The target is Protein S100-A14-like from Mormyridae.

Target sequence: MAEKVSDLEKAINTLVTEFHKAGGENSKGLNTDQFKNLLSAQLPTLAKSSGGEQGLSTMLQTMGVKDGEEISFSSFWKLIQTQASNLFDQMSPKTTKCTCVVF

Starting binder sequence: QDILEILEEIVDEGEENGESPEETINKIIATGAEEDPDAALKALDKLAEKNKDDEKAKFNIRIAKRFVKAIKKAMS

Folding the sequences together gives this model.
Amino acid sequence: MAEKVSDLEKAINTLVTEFHKAGGENSKGLNTDQFKNLLSAQLPTLAKSSGGEQGLSTMLQTMGVKDGEEISFSSFWKLIQTQASNLFDQMSPKTTKCTCVVF
Amino acid sequence: QDILEILEEIVDEGEENGESPEETINKIIATGAEEDPDAALKALDKLAEKNKDDEKAKFNIRIAKRFVKAIKKAMS
């Protein structure tokens, strides 16, 4: 668990640098193909857990990105924070699941 | 106008409205990370001070600061 948090922190500089580089001088962000290539190259574990096209669709929904819409830094951040929160919850002694609807 | 003032308002309004720290971080990054990364870092520090007793919030803020610092470096 702590190893995955450390890996995420170490990878952030690389991911952001490659995200910026992949977008080039275009400030609109990455398209889906560029994003897939970034994940495969820089975060194999996250790309593996994406489960192909369905996993990618779920990631796009997490980032609030619609089909055909480019992925901005702020959208990309939403994915990063979801991973950070998930890792924190796995390390936490809390037993309550946040996704459970009990109201 | 001043990005820092806008970001500090986002932090204050999030606290007043009971917004999760995660959503406040999203707003800080969307508004300031590319426009003024130094202001975004200061706003994240303010959010961390307001959430000293929330270990999950402090962790997410730590990750957000690394993200913003990386944007600053990539833009330089």

All structures and outcomes described here are computed, and none has been measured experimentally.

## Variant 1: R66M+F67A

In the starting design, the first incumbent, binder Arg66 lies against target Ile12 and forms a salt bridge with Glu9. Binder Phe67 contacts target Ile12, Val16, Phe73, Phe76 and Trp77. Predicted binding is essentially unchanged, and the incumbent stays. Met66 retains both partners without the salt bridge, while Ala67 reaches only Trp77. Small contact shifts elsewhere do not clearly explain why losing the ring is tolerated.

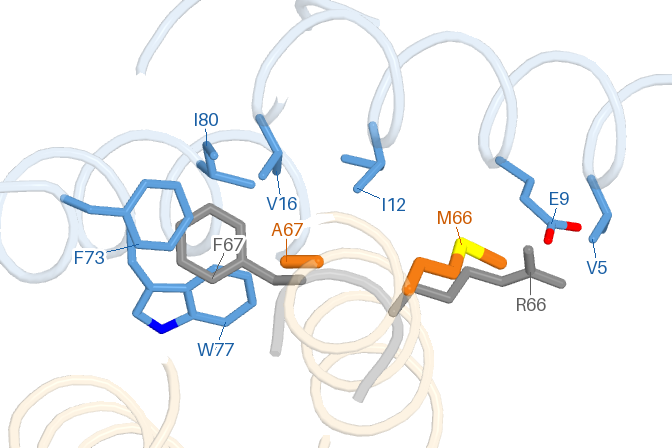
R66M+F67A near target Glu9, Ile12, Val16, Phe73 and Trp77, with old side chains in gray, new ones in orange and target residues in blue. Only one of the repeated predictions is pictured each time, with dashes for its possible hydrogen bonds; the discussion ignores those that don't recur across predictions.

## Variant 2: E22L+R66Q

Binder Glu22, in helix 2, hydrogen-bonds to target Ser85 and meets Gln81 through packing and a backbone hydrogen bond. Binder Arg66 contacts target Glu9 and Ile12. The variant matches the incumbent in silico and is set aside. Leu22 keeps only the backbone bond, and Gln66 touches only Glu9, suggesting that neither charge is essential.

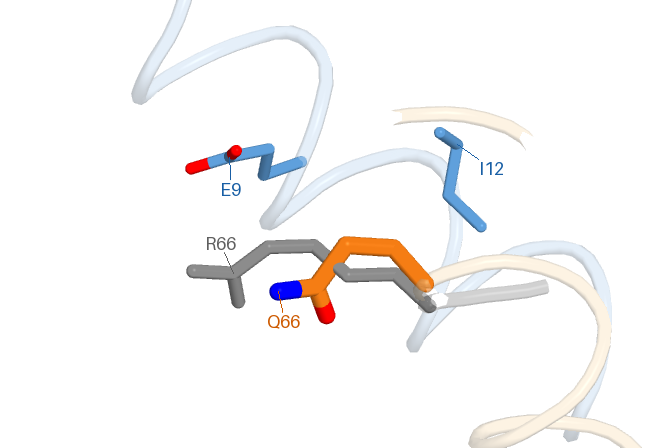
R66Q beside target Glu9 and Ile12.

## Variant 3: R66Y+F67Q

These helix 4 mutations remove the binder's Arg66 salt bridge to target Glu9 and its Phe67 ring from the patch around target Phe73 and Trp77. The result is a predicted loss. Tyr66 adds a hydrogen bond to target Asn13, and Gln67 still contacts Ile12, Phe73 and Trp77. Since alanine is tolerated at 67, the cost may come from burying a polar amide there, or from the bulk of tyrosine at 66.

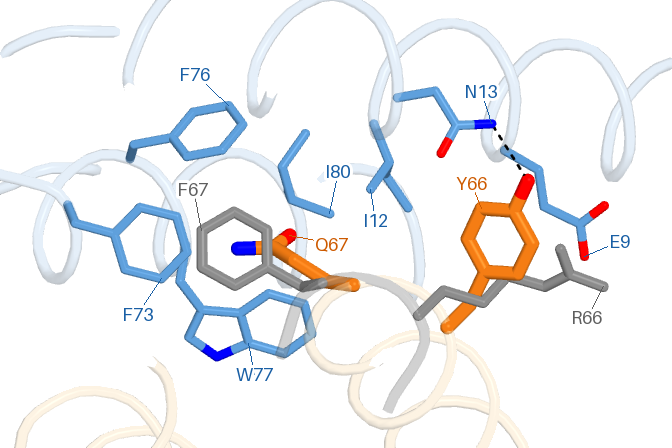
R66Y+F67Q with target Glu9, Ile12, Asn13, Phe73 and Trp77.

## Variant 4: I25F+R62T

Binder Ile25 rests on target Trp77, and binder Arg62 pairs with target Glu9. This variant underperforms in silico. Thr62 makes no lasting target contact. Phe25 extends to target Gln81, while binder Glu22 and Asn26 lose their hydrogen bonds to that residue. Crowding at Gln81 and the missing salt bridge are both plausible causes.

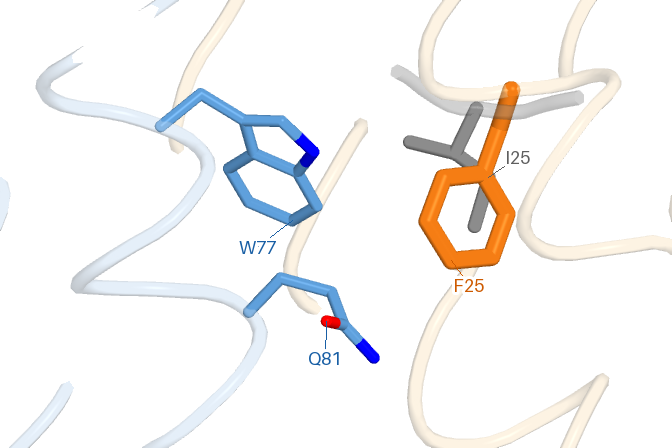
I25F beside target Trp77 and Gln81.

## Variant 5: A64G+A70D

Binder Ala64 sits against target Trp77, and binder Ala70 against target Val16. No clear change in binding is predicted, so neither mutation is kept. Gly64 only grazes Trp77, whereas Asp70 retains Val16 and hydrogen-bonds to target Asn13, including its backbone. The new bonds may offset the lost packing, or both effects may be small.

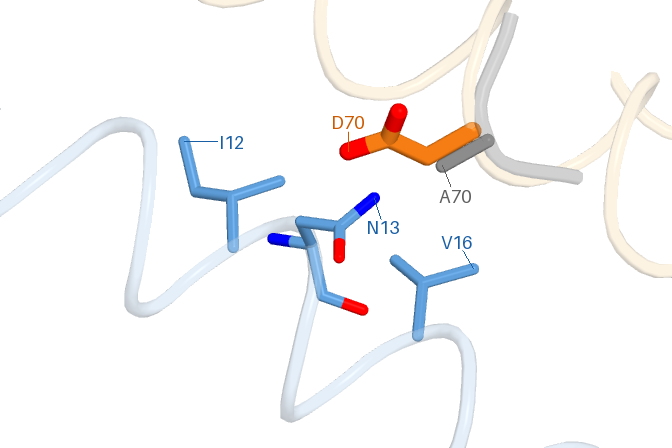
A70D with target Ile12, Asn13 and Val16.

## Variant 6: N26F+K56L

Binder Asn26 hydrogen-bonds to target Trp77 and Gln81. Binder Lys56 runs along target Ser85 and Phe88 and forms a salt bridge with Asp89. The pair is predicted to diminish binding sharply. The variant cannot be placed reliably on the target, so its contacts are unknown. Neither hydrophobic replacement can supply the original polar bonds, which may account for the loss.

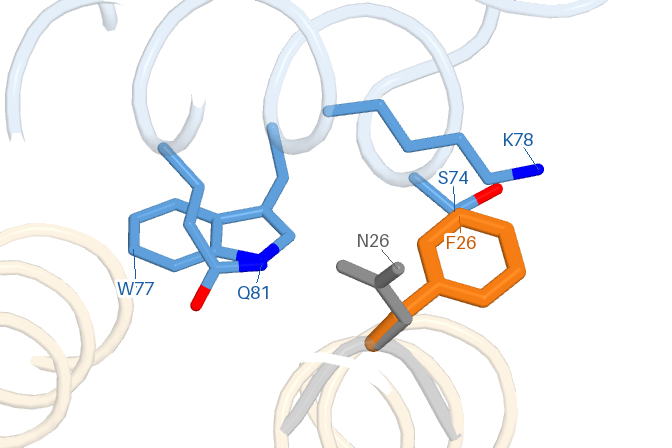
N26F, overlaid on the incumbent's pose, near target Ser74, Trp77, Lys78 and Gln81.

## Variant 7: E55Y+I71T

Binder Glu55 touches target Phe88, while binder Ile71 contacts target Val16 and Phe73. The prediction is about level with the incumbent, which remains. Tyr55 still meets Phe88, and Thr71 trades Val16 for target His20. Binder Ile29 and Ala33 now reach Phe73, possibly compensating for the smaller residue at 71.

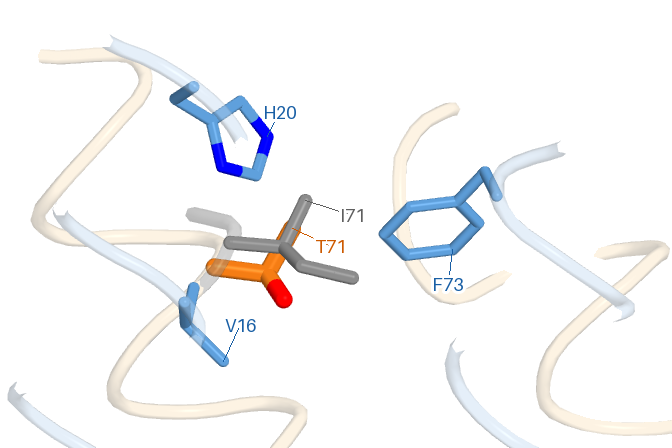
I71T among target Val16, His20 and Phe73.

## Variant 8: I25V+N60W

Binder Ile25 contacts target Trp77, and binder Asn60 hydrogen-bonds to target Ser85. A predicted loss follows. Val25 keeps its contact, but Trp60 lies against target Gln81 and Ser85 without the hydrogen bond. Binder Glu22 also loses its backbone bond to Gln81, and binder Glu55 leaves target Phe88. The indole may be too large for this polar site, although the shortening at 25 could contribute.

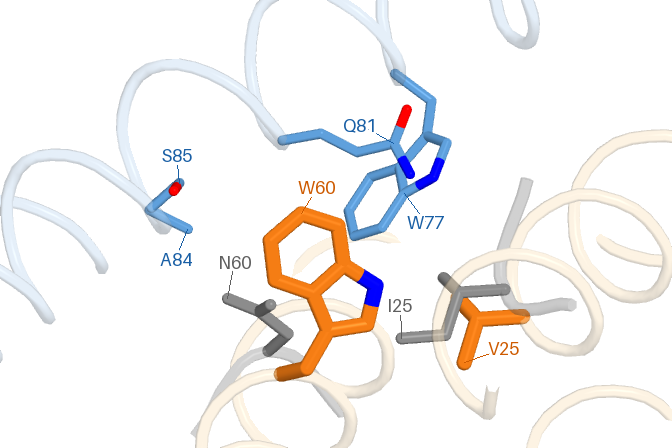
I25V+N60W with target Trp77, Gln81, Ala84 and Ser85.

## Variant 9: I63M+A74L

Binder Ile63 contacts target Glu9, Trp77 and Ala84. Binder Ala74 rests on target His20 and forms a backbone hydrogen bond with it. The variant outperforms in silico and becomes the incumbent. Met63 adds target Leu8 and Ile12 to the existing partners, and Leu74 spans Val16 and His20 without the backbone bond. Longer nonpolar side chains probably cover the surface more fully, even though binder Arg66 loses its salt bridge. Neither mutation is tested alone.

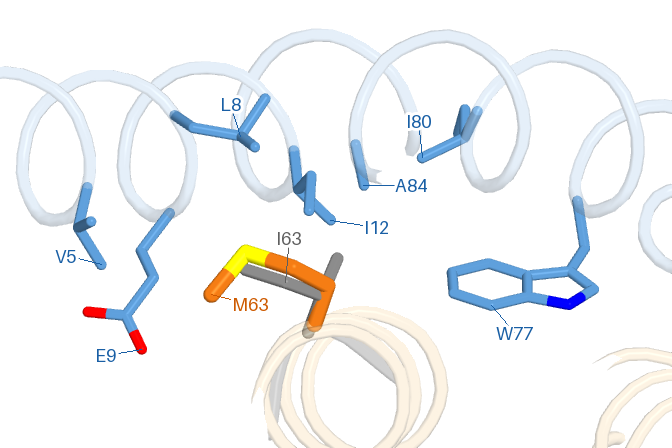
I63M among target Leu8, Glu9, Ile12, Trp77 and Ala84.

## Variant 10: N26H+R62V

In the new incumbent, binder Asn26 touches target Lys78 and hydrogen-bonds to Trp77 and Gln81, while binder Arg62 pairs with target Glu9. Together the mutations are predicted to diminish binding. His26 contacts target Ser74 and Lys78 without those hydrogen bonds, and Val62 has no persistent partner. As in variant 4, the loss accompanies disrupted polar bonds from both binder positions.

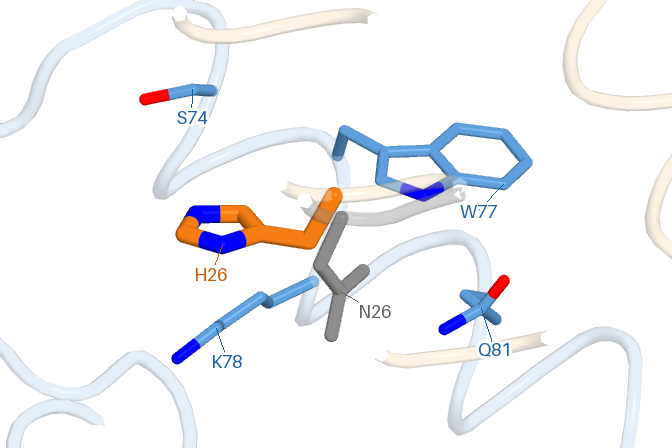
N26H near target Ser74, Trp77, Lys78 and Gln81.

## Variant 11: I71L+M75L

Binder Ile71 now touches only target Phe73, and binder Met75 has no stable contact with the target. Predicted binding holds about steady, and the incumbent is retained. Leu71 keeps Phe73, though binder Glu34 loses it, and Leu75 stays off the interface. These conservative exchanges appear to add no useful packing.

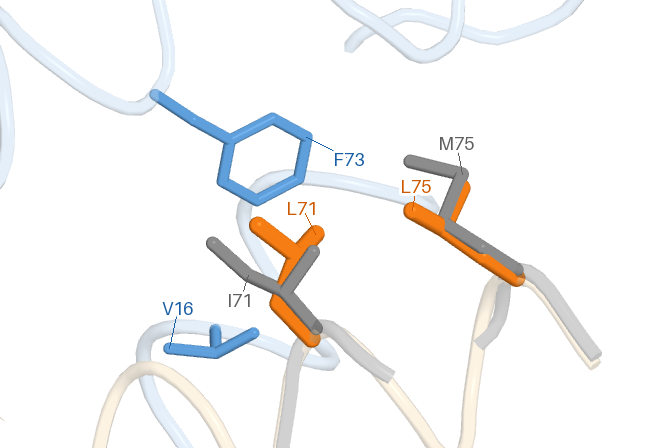
I71L+M75L with target Val16 and Phe73.

## Variant 12: N26D+M63Y

Binder Asn26 hydrogen-bonds to target Trp77 and Gln81, and binder Met63 sits among target Leu8, Glu9, Ile12, Trp77 and Ala84. In silico, the variant underperforms. Asp26 preserves the hydrogen bonds but loses target Lys78. Tyr63 keeps methionine's partners and bonds to the backbone of target Val5, while binder Arg66 regains its salt bridge but leaves target Ile12 and Asn13. The contacts give no clear explanation, though a rigid ring or a partly buried charge could be costly.

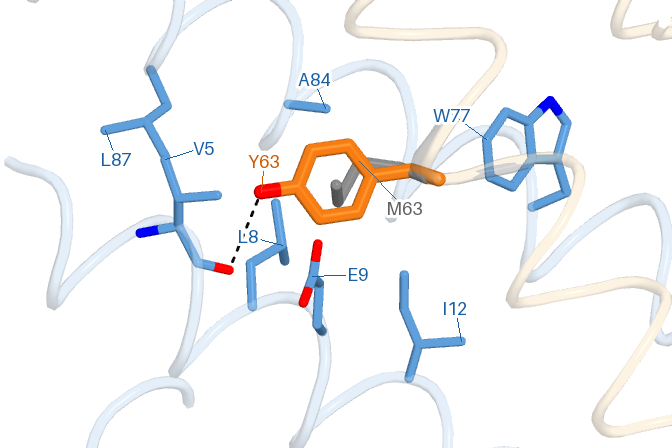
M63Y among target Val5, Leu8, Glu9, Ile12, Trp77 and Ala84.

## Variant 13: A64M+A70E

Both binder alanines are lengthened, Ala64 against target Trp77 and Ala70 against target Val16. The predicted loss is large. Met64 extends to target Ile80 and Gln81, and Glu70 contacts Asn13 and Val16, but binder Ile25 and Met63 both lose Trp77. Since glycine at 64 and aspartate at 70 are tolerated, crowding around Trp77 is a likely cause, though glutamate may contribute.

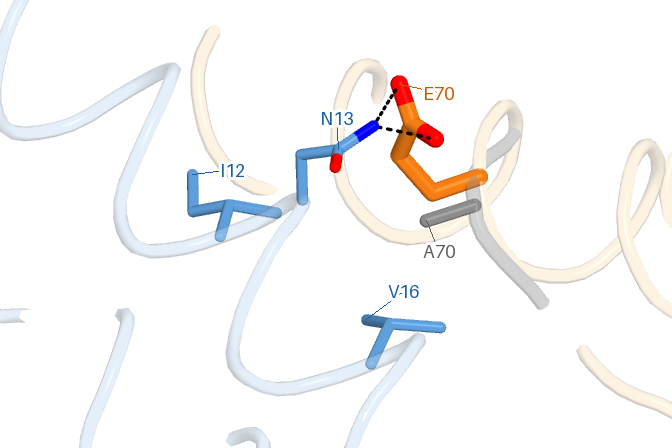
A70E beside target Ile12, Asn13 and Val16.

## Variant 14: K56T+F67M

Binder Lys56 contacts target Ser85, Phe88 and Asp89, and binder Phe67 contacts target Ile12, Val16, Phe73, Trp77 and Ile80. This combination underperforms severely in silico. No dependable binding arrangement emerges from which to read new contacts. The earlier tolerance of F67A and the similar result of variant 6 point toward the loss of lysine, without isolating it.

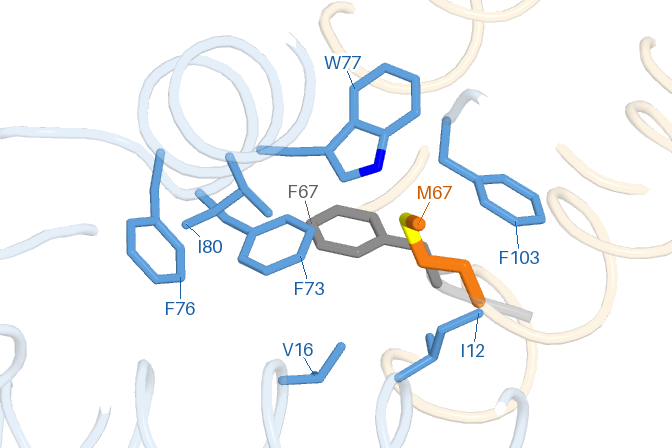
F67M with target Ile12, Val16, Phe73, Trp77 and Ile80.

## Variant 15: E55R+K56N

Binder Glu55 and Lys56 both lie against target Phe88, with the lysine also reaching target Ser85 and Asp89. Binding is predicted to diminish greatly. Arg55 scarcely reaches Phe88, and Asn56 keeps only that ring. A positive charge on the neighboring residue does not restore the Asp89 salt bridge, suggesting that both length and charge matter at 56.

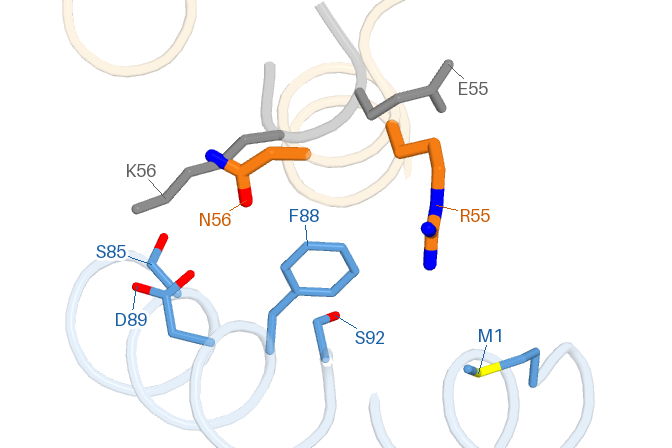
E55R+K56N near target Ser85, Phe88 and Asp89.

## Variant 16: R66T+L74A

Binder Arg66 contacts target Glu9, Ile12 and Asn13, and binder Leu74 covers target Val16 and His20. The outcome is neither a predicted gain nor a loss, and the incumbent stands. Thr66 keeps Glu9 and Ile12, binder Ala70 picks up Asn13, and Ala74 recovers the backbone bond to His20. Either both mutations matter little or their effects cancel.

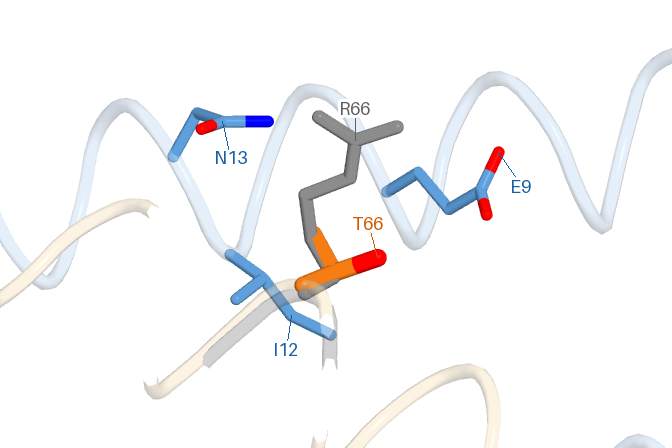
R66T beside target Glu9, Ile12 and Asn13.

## Variant 17: A64I+R66T

Binder Ala64 rests on target Trp77, and binder Arg66 on target Glu9, Ile12 and Asn13. A large predicted loss results. Ile64 still touches Trp77 and Thr66 sits as in variant 16, but binder Glu22 and Asn26 lose their hydrogen bonds to target Gln81. Because threonine is tolerated in that variant, the likelier cause is bulk at 64 disturbing the fit of helix 2.

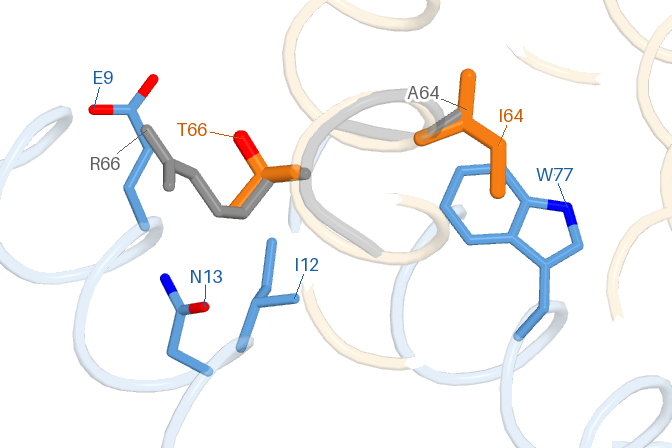
A64I+R66T with target Glu9, Ile12, Asn13 and Trp77.

## Variant 18: I29Y+E55V

Binder Ile29 contacts target Ser74 and Trp77, and binder Glu55 contacts target Phe88. The mutations are predicted to diminish binding. Tyr29 and Val55 keep the same partners, so the contacts do not explain the outcome. Tyrosine may fit poorly beside Trp77, or valine may destabilize helix 4.

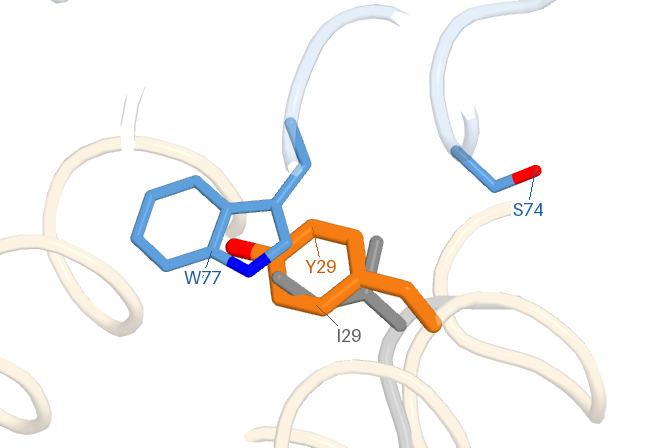
I29Y beside target Ser74 and Trp77.

## Variant 19: Q1S+R66T

Binder Gln1, at the N-terminus, makes no sustained target contact, while binder Arg66 touches target Glu9, Ile12 and Asn13. The pair is predicted to boost binding and becomes the incumbent. Ser1 remains off the interface, Thr66 contacts Glu9 and Ile12, and binder Ala70 gains Asn13. With Leu74 present, a compact residue at 66 may let the helix settle better, but an indirect effect of Ser1 cannot be excluded.

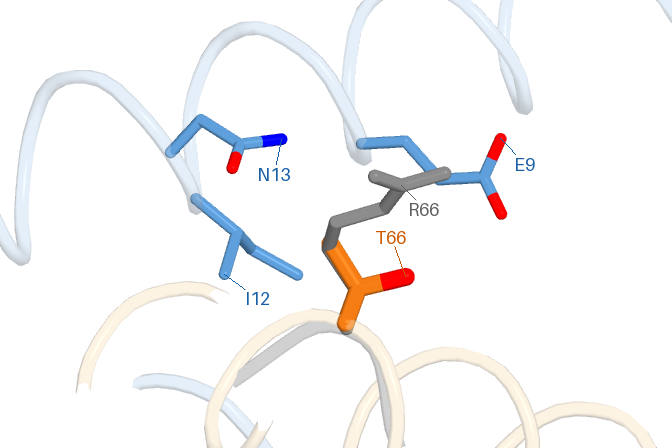
R66T with target Glu9, Ile12 and Asn13.

## Final design

Variant 19 is the best design overall, carrying Q1S+I63M+R66T+A74L. It outperforms the starting design in silico, and its interface is predicted with confidence.

Final binder sequence: SDILEILEEIVDEGEENGESPEETINKIIATGAEEDPDAALKALDKLAEKNKDDEKAKFNIRMAKTFVKAIKKLMS

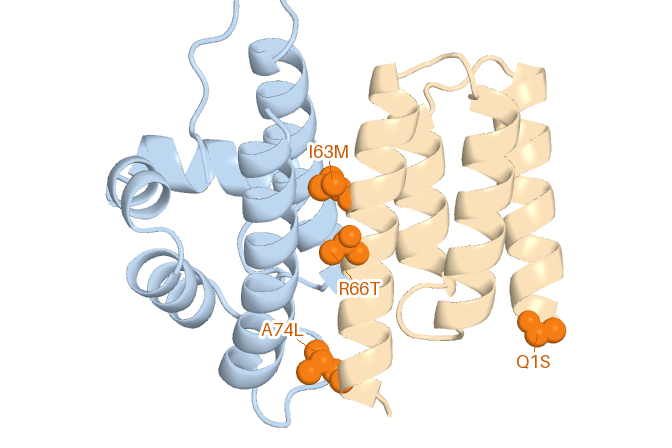
The whole final complex, with the target in pale blue, the binder in pale orange and side chains that differ from the start as orange spheres.

## What the predictions favor

The predictions favor nonpolar side chains along binder helix 4, sized to the target surface. Because mutations come in pairs, preferences at single positions remain inferences. Flexible Met63 reaches from target Leu8 and Ile12 to Trp77 and Ala84, and Leu74 covers target Val16, Thr17 and His20. Binder Phe59, never varied, lies against target Val5, Leu8, Ala84, Phe88 and Met91. Binder Phe67 occupies the patch around target Phe73, although alanine is tolerated there. Against target Trp77, the binder is best served by isoleucines at 25 and 29 and a very small residue at 64.

Polar bonds flank this packing. The strongest case is for a long, positively charged residue at binder position 56, facing target Asp89, since every variant lacking Lys56 shows a large predicted loss. Also favored are binder Arg62 opposite target Glu9, Asn26 bonded to target Trp77 and Gln81, and Asn60 bonded to target Ser85. Binder position 66 needs no charge, and threonine suits the best design.

The predictions disfavor enlarging binder position 64, introducing aromatic rings at 25, 26, 29, 60 or 63, and removing the salt bridges from 56 and 62. Extra contacts offer no assurance of a predicted gain, particularly when they disturb the packing on target Trp77 or the hydrogen bonds to target Gln81.